# A small helical binder against a probable DNA modification enzyme

Our target was a probable type II DNA modification enzyme from Vagococcus, or possibly one domain of it.

The target sequence: MMTKILENEWAYQKYFVMAHSQKEYLYIRQLFSTTNENLEEEFKEAILHAEQTPPTKGSLTNAYQHVWGYFKKCATSEEKEKFQALLNSLPLDEEDIRSFCQNLSIKYDKKYLLQSRILFPK

The starting design, a 70-residue minibinder: NEEEELEELAEELQKLPDEELVEAIREIMRKYGVSGEKLIEAYEDVVRERGLEGESRSLRLMRLIAEIEQ

The predicted pose of the binder on its target:
């Protein structure tokens, strides 16, 4: 019950955390892969810490490459080229790659991404 | 090649019912010598490419792999 609620929240937060800190991303994955009586508290604290961590070219590139995995088999050659160009421009103009991936998520009806903080913050 | 084999193994895992996962993971890791880290990444690639819902199956897989590697 509580674990399911936290798992759904992790699905929402995952790529956002990855975009800010690979360290926090791996830490949170570890929290869920072990038995932890304080899972909820440690998870929420890790999210807050990620929010306070400025993203880098590396962490943004990693996160958006994972997001691209959802379009890899359906995207056109033109979309692939545009994605690569936007990726190479990081960390500059992150809003551009975010907008592009938002549009692709809607175009291809990617439900997981439509519920993901990195592209569609609540 | 190794990447293609991992993708095929990950596809098999994705199709299995939850109660069969422990033995399947154990056999894959023993027979093919693949690390748990590589197996979970391959599994997550399949999940992303197929647009599968939910996070709980991936987290369960990570938990099972951690137990097996202990």
């Amino acid at each position: 019950m509580m674990t399911k609620i936290l798992e759904n929240e992790w699905a929402y937060q995952k790529y956002f955390v990855m975009a800010h800190s690979q360290k926090e991303y791996l830490y949170i994955r570890q929290l869920f892969s072990t038995t932890n009586e304080n899972l909820e508290e440690e998870f929420k604290e890790a999210i807050l810490h990620a929010e306070q961590t400025p993203p880098t070219k590396g962490s943004l590139t990693n996160a958006y490459q994972h997001v691209w995995g959802y379009f890899k088999k359906c995207a056109t050659s033109e979309e692939k080229e545009k994605f690569q160009a936007l990726l190479n421009s990081l960390p500059l103009d992150e809003e551009d790659i975010r907008s592009f991936c938002q549009n692709l998520s809607i175009k291809y009806d990617k439900k997981y991404l439509l519920q993901s903080r990195i592209l569609f913050p609540k | 090649n190794e990447e293609e084999e991992l993708e095929e193994l990950a596809e098999e895992l994705q199709k299995l019912p939850d109660e069969e996962l422990v033995e399947a993971i154990r056999e894959i890791m023993r027979k093919y010598g693949v690390s748990g880290e590589k197996l979970i990444e391959a599994y997550e690639d399949v999940v992303r490419e197929r647009g599968l819902e939910g996070e709980s199956r991936s987290l369960r897989l990570m938990r099972l792999i951690a137990e097996i590697e202990q």

The site we examined was mostly helical, with basic target residues such as K14 and R29, aromatic ones such as W10, F32, Y70 and Y112, and polar ones such as Q30 and S33. All structures and changes in binding were computed, and none was confirmed by measurement. Each candidate was made from the running best and compared with it. At the outset, that was the starting design, which had no reliably modelled position on the target.

## The binder's third and fourth helices

We began with E41->Q + E55->H + R63->I, and this variant was predicted to bind less tightly than the running best. It removed two acids and an arginine from the binder's third and fourth helices. Neither design docked convincingly, so there were no contacts to explain the loss.

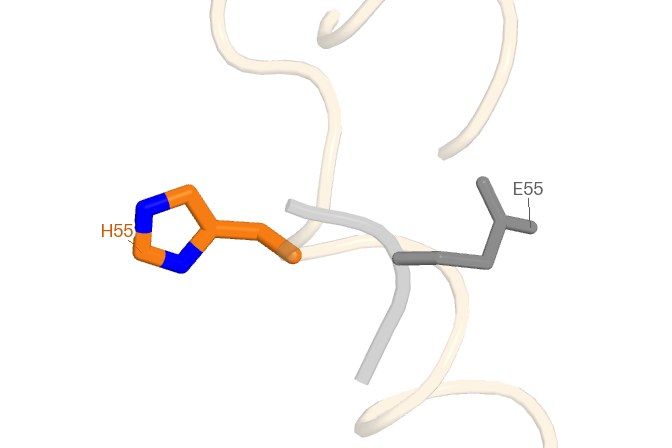
E55->H, with the old binder laid onto the new pose and no target residue near enough to draw; in close-ups, old side chains are gray, new ones orange and target residues blue. Dashes in these pictures mark polar contacts in a single prediction; the text follows the consensus of the predictions, so the two can differ.

As a result of R63->A alone, predicted affinity increased greatly. The binder now settled into a definite position, with A63, in its fourth helix, against target S33. A methyl group probably let the helix approach where a long, charged arginine would not fit. This became the running best.

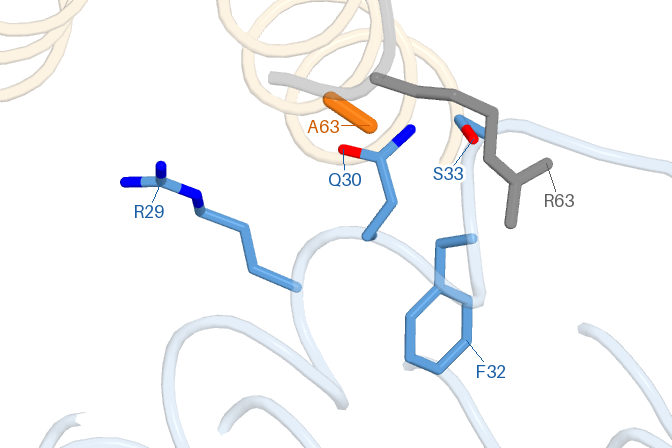
R63->A beside target R29, Q30, F32 and S33, with the old binder laid onto the new pose.

Owing to E67->Y, the modelled complex weakened sharply. One helical turn beyond A63, the binder's glutamate had only grazed target Q30 and S33, yet with tyrosine the docking became uncertain. The ring may have been too bulky for this polar edge, or the acid may have mattered.

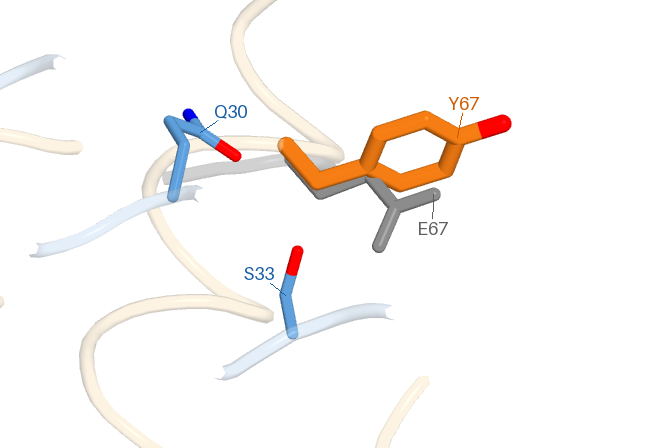
E67->Y with target Q30 and S33.

What E49->A + E53->Y + R60->V did to predicted binding was weaken it severely. Binder E49, in the loop before the fourth helix, had formed a salt bridge with target K73. Binder E53 had hydrogen-bonded to target Y70 and rested against Y70 and Y112, while binder R60 had brushed target F32. No dependable arrangement survived. Losing the two acids was a plausible cause, but the three effects could not be separated.

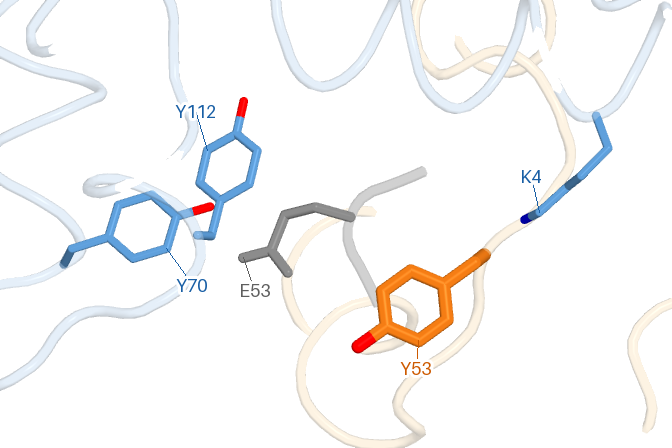
E53->Y near target K4, Y70 and Y112, with the variant laid onto the earlier pose.

Given R60->S, computed binding dropped steeply, and the binder no longer had a clear place on the target. The arginine's light touch on target F32 hardly explained so large a loss. Its long, charged side chain may have helped stabilize the binder's own helix, something serine does poorly.

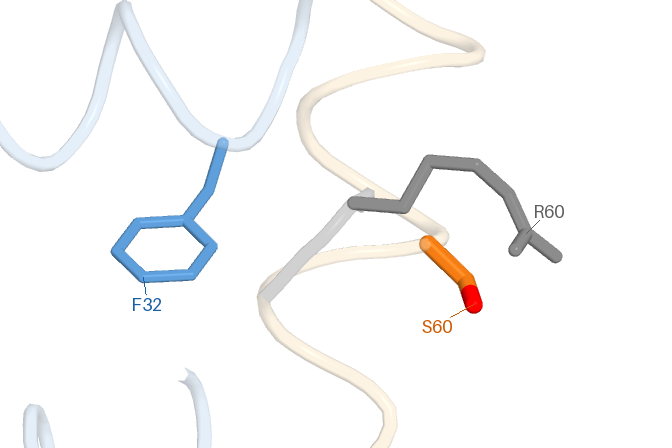
R60->S with target F32.

The binder was next changed by E67->D, and what followed for predicted binding was impairment. Aspartate kept the charge and even made a hydrogen bond to target Q30, where glutamate had made only glancing contact. Aspartate is less comfortable in a helix, however, and that cost may have outweighed the new bond.

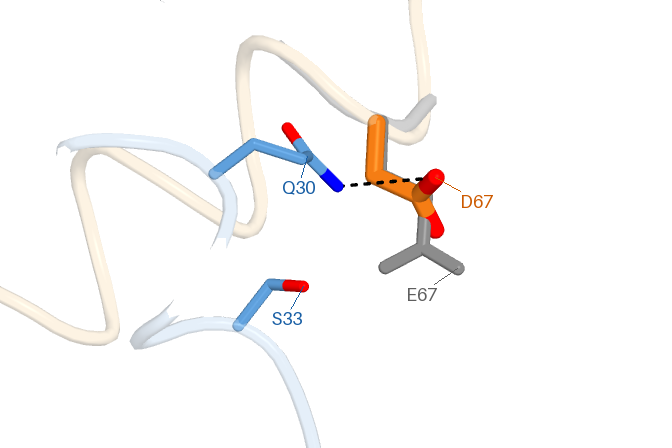
E67->D with target Q30 and S33.

## The connecting loop and its flanking helices

The R48->F variant was predicted to bind far less tightly than the running best. This binder loop arginine had lain against target G69 and Y70, though uncomfortably near the like charge of target K72. Phenylalanine removed that repulsion, but the docking became unreliable. A rigid ring was apparently no replacement for arginine's long, flexible reach and polar tip.

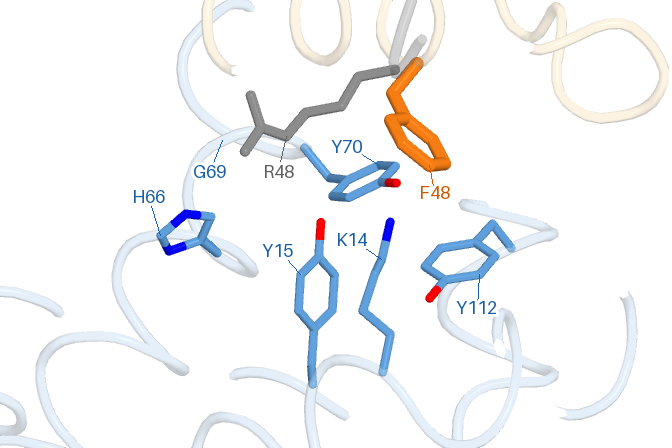
R48->F near target K14, H66, G69 and Y70, with the variant laid onto the earlier pose.

As a result of R48->E + E55->P + L59->F, expected affinity decreased greatly, leaving no trustworthy complex. Besides reversing the charge at binder position 48, this put proline inside the fourth helix, where E55 had skimmed target K4. It also enlarged binder L59, which had nestled against target E7, W10 and F32. A disrupted helix, crowding or the lost arginine could each have been responsible.

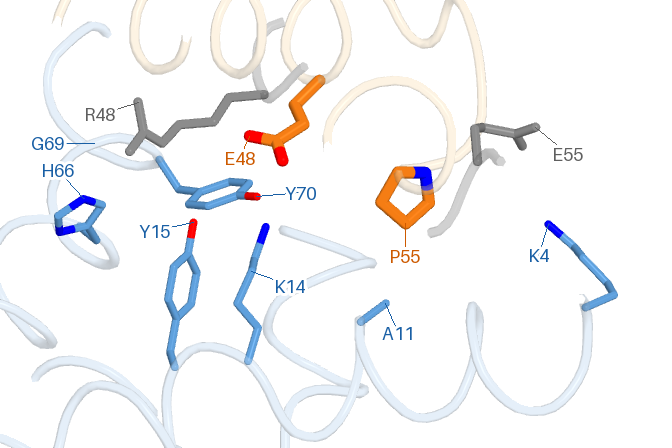
R48->E + E55->P near target K4, K14, G69 and Y70, with the variant laid onto the earlier pose.

Owing to I40->M + E53->K + E67->V, the predicted complex weakened drastically and lost its defined geometry. Binder I40, in the third helix, had been only marginally in contact with target R29, as had binder E67 with target Q30 and S33. The lysine replaced the glutamate bonded to target Y70 and brought positive charge to a lysine-rich surface. That made it a suspect, though it was never tested alone.

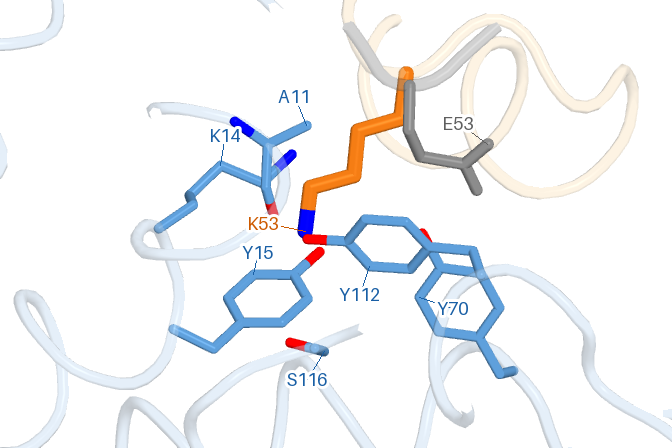
E53->K near target K14, Y70 and Y112, with the variant laid onto the earlier pose.

What R48->Q + E53->D + A63->R did to modelled binding was weaken it greatly. Both binder side chains lying on target Y70 were shortened, and arginine returned to the position facing target S33. As in the starting design, no credible docking emerged. The returning arginine might have been enough, so we learned little about the other two substitutions.

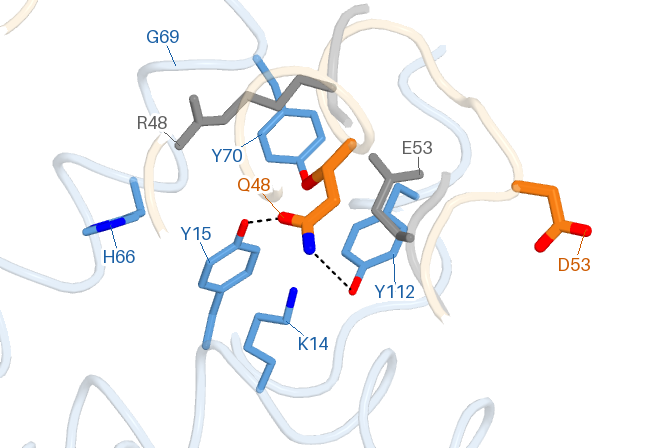
R48->Q + E53->D with target K14, H66, G69, Y70 and Y112.

Given D45->E, predicted binding rose. This residue in the binder's third helix formed a salt bridge with target K72 both before and after. The extra methylene may have eased the reach to the lysine, and glutamate also suits a helix better, echoing what we saw at position 67. This candidate became the running best.

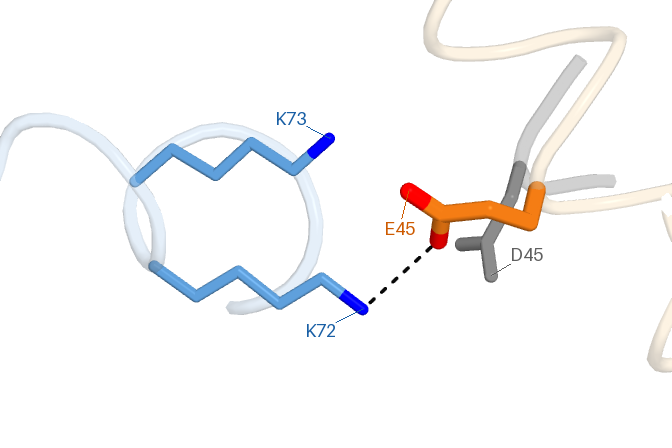
D45->E with target K72 and K73.

The binder was then changed by L52->P, and what followed was a severe impairment of predicted binding. The leucine, at the start of the fourth helix, had no lasting contact with the target, yet with proline the binder's placement became uncertain. The contacts offered no explanation, though proline may have altered how the loop led into the helix.

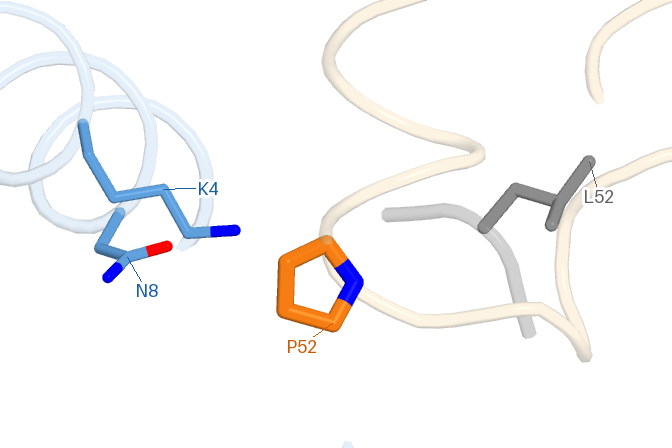
L52->P near target K4 and N8, with the variant laid onto the earlier pose.

## Around the target's R29, Q30 and S33

The complex with the M62->D variant was predicted to be far weaker than that of the running best. The methionine, in the binder's fourth helix, had just reached target R29. An acid beside an arginine might sound attractive, but no well-defined complex formed. Perhaps aspartate's cost to the helix went unrepaid in this setting.

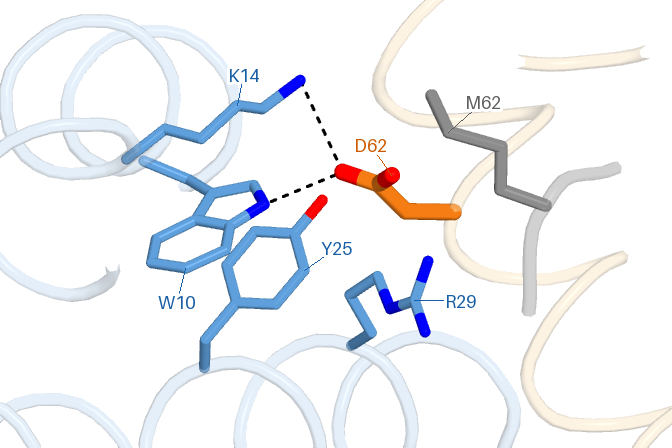
M62->D with target W10, K14, Y25 and R29.

With S58->M + M62->D + A66->K, predicted affinity roughly held. This time the binder shifted, and its D62 did form a salt bridge with target R29. Binder A66 had grazed target R29 and Q30; the lysine lay against target S33, though close to the like charge of R29. Binder position 58 made no persistent contact either way.

Elsewhere, binder E49 gained contacts with target K72 and K73, binder E55 met target W10, and binder R48 escaped the repulsion of target K72. Hydrogen bonds from binder E44 to target H66 and from binder E53 to target Y70 were lost. Gains and losses seemed to cancel, and the running best stayed.

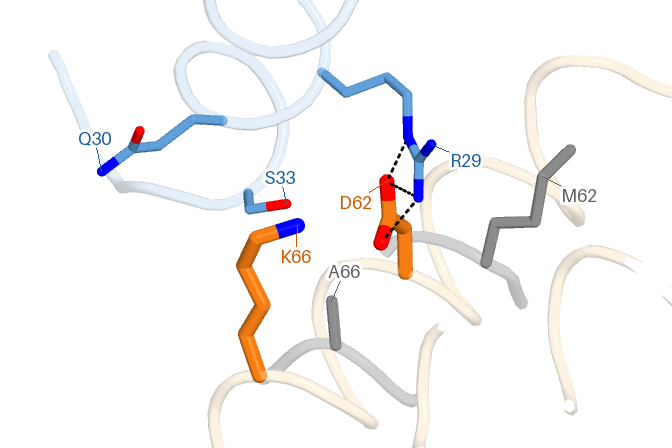
M62->D + A66->K with target R29, Q30 and S33, the old binder laid onto the new pose.

With R50->Y, the modelled complex stayed about as strong as before. Neither side chain at this binder loop position engaged the target consistently. The neighbouring binder E49 lost its salt bridge with target K73 at little apparent cost, and the substitution was not kept.

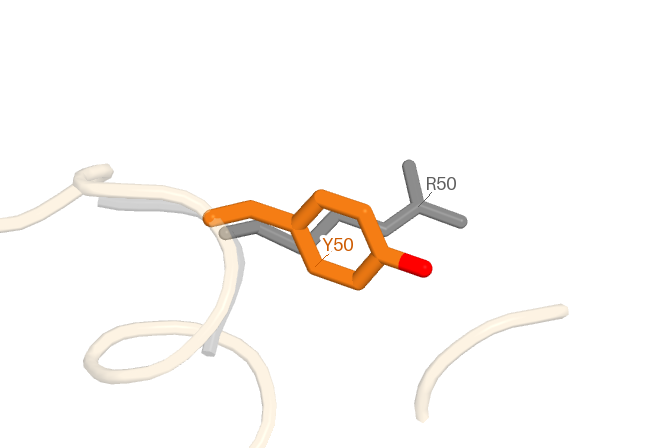
R50->Y, with no target residue near enough to draw.

What A63->T did to computed binding was weaken it substantially. Threonine still sat against target S33, but the binder moved, and its E44 and E53 lost their hydrogen bonds to target H66 and Y70. Even a small branched side chain appeared too much here, consistent with the poor showing of candidates carrying arginine or isoleucine.

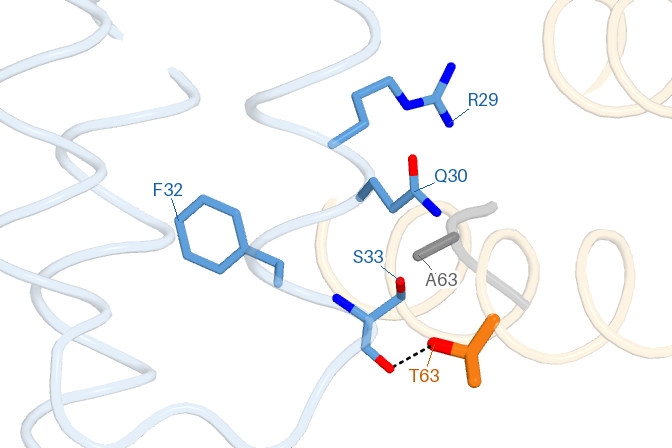
A63->T with target R29, Q30, F32 and S33.

Given A66->K alone, predicted binding fell a long way, and the docking could no longer be trusted. A long, positive side chain had replaced a small one next to target R29 and Q30. With no acid at binder position 62, repulsion from that arginine may have gone unbalanced.

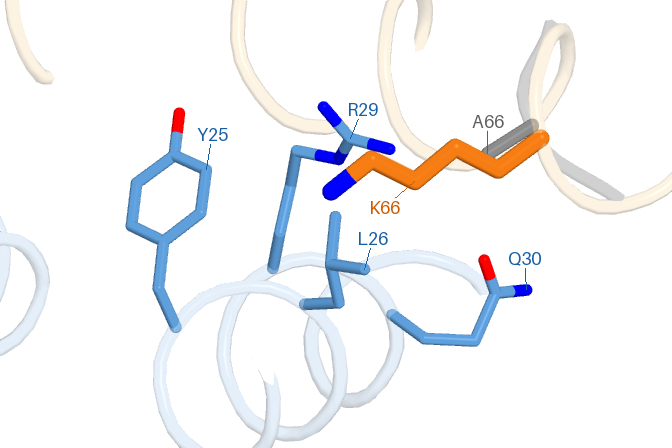
A66->K near target Y25, L26, R29 and Q30, with the variant laid onto the earlier pose.

The binder was changed by L16->A + M62->D + A66->K, and the predicted result was enhanced binding. Binder D62 again bridged to target R29, while binder K66, still near that arginine, hydrogen-bonded to target S33. The binder shifted, bringing its R48 onto target H66 and away from the charge of K72, and its E49 to target K72 and K73. The hydrogen bonds of binder E44 and E53 were again lost.

D62 and K66, each harmful alone, seemed to compensate for one another, perhaps because the acid offset the two nearby positive charges. The contacts did not show why they fared better with L16->A than with S58->M, since binder loop position 16 also made no steady contact. All three substitutions were carried forward.

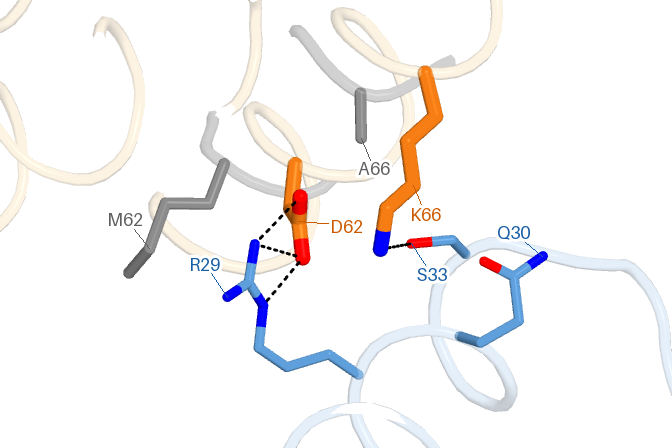
M62->D + A66->K with target R29, Q30 and S33, the old binder laid onto the new pose.

## Around the target's Y112

The E2->I + R50->Y + L52->P variant was predicted to bind more tightly than the running best. In the shifted arrangement, binder L52 had lightly touched target Y112, and proline now rested on both Y112 and Q115. Binder Y50 brushed target Y112, while position 2, in the binder's first helix, stayed out of contact.

Binder R48 left target H66 and hydrogen-bonded to the backbone of target G69, binder E49 bridged to target K110, and binder K66 reached target Q30. The salt bridges from binder E45 and E49 to target K72 disappeared. Proline can fit a helix's first turn and stack on an aromatic ring, so the changed surroundings may explain why it was now accepted. No single substitution could be credited, and all three were kept.

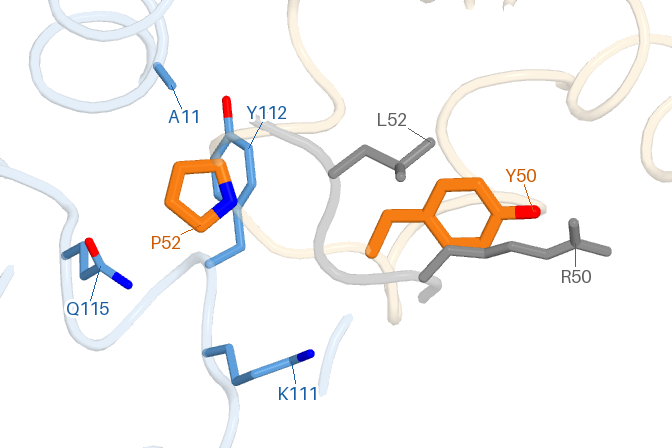
R50->Y + L52->P with target A11, K111, Y112 and Q115, the old binder laid onto the new pose.

## The interface as a whole

That candidate was the best overall, with a confidently modelled interface and far stronger predicted binding than the start. It carried E2->I + L16->A + D45->E + R50->Y + L52->P + M62->D + R63->A + A66->K.

The final sequence: NIEEELEELAEELQKAPDEELVEAIREIMRKYGVSGEKLIEAYEEVVREYGPEGESRSLRLDALIKEIEQ

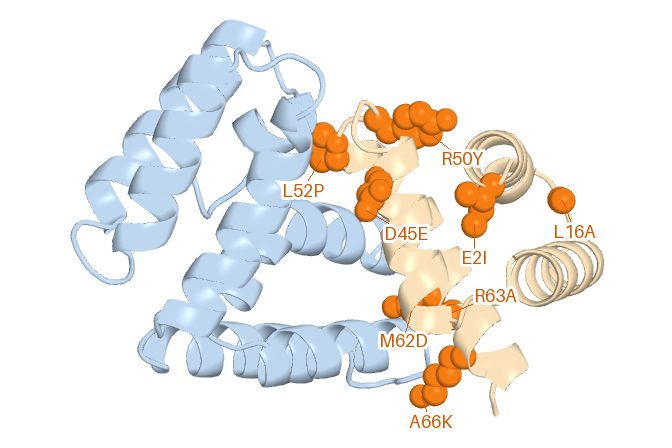
The whole final complex, with the target pale blue, the binder pale orange and side chains that differ from the start as orange spheres.

So what did this target want? The predictions favored compact, nonpolar side chains along the binder's fourth helix: above all alanine at 63 against target S33, with L59 on target E7, W10 and F32, and P52 on target Y112 and Q115. Around these they favored acids facing the target's basic residues, with binder E37 and D62 at R29, binder E44 and E55 at K14, and binder E49 at K110. Binder E55 also met target W10, A11 and Y112, and binder E41 hydrogen-bonded to target H66, although most of these contacts were never tested singly. Long, basic side chains suited binder position 48, over target G69 and Y70, and position 66, over target Q30 and S33.

The predictions also favored keeping the binder's R60 and choosing glutamate over aspartate at 45 and 67. They argued against anything larger than alanine at 63 and against aromatic rings at 48 or 67. And they warned against introducing D62, K66 or P52 in isolation, since each was favored only in the company of other substitutions.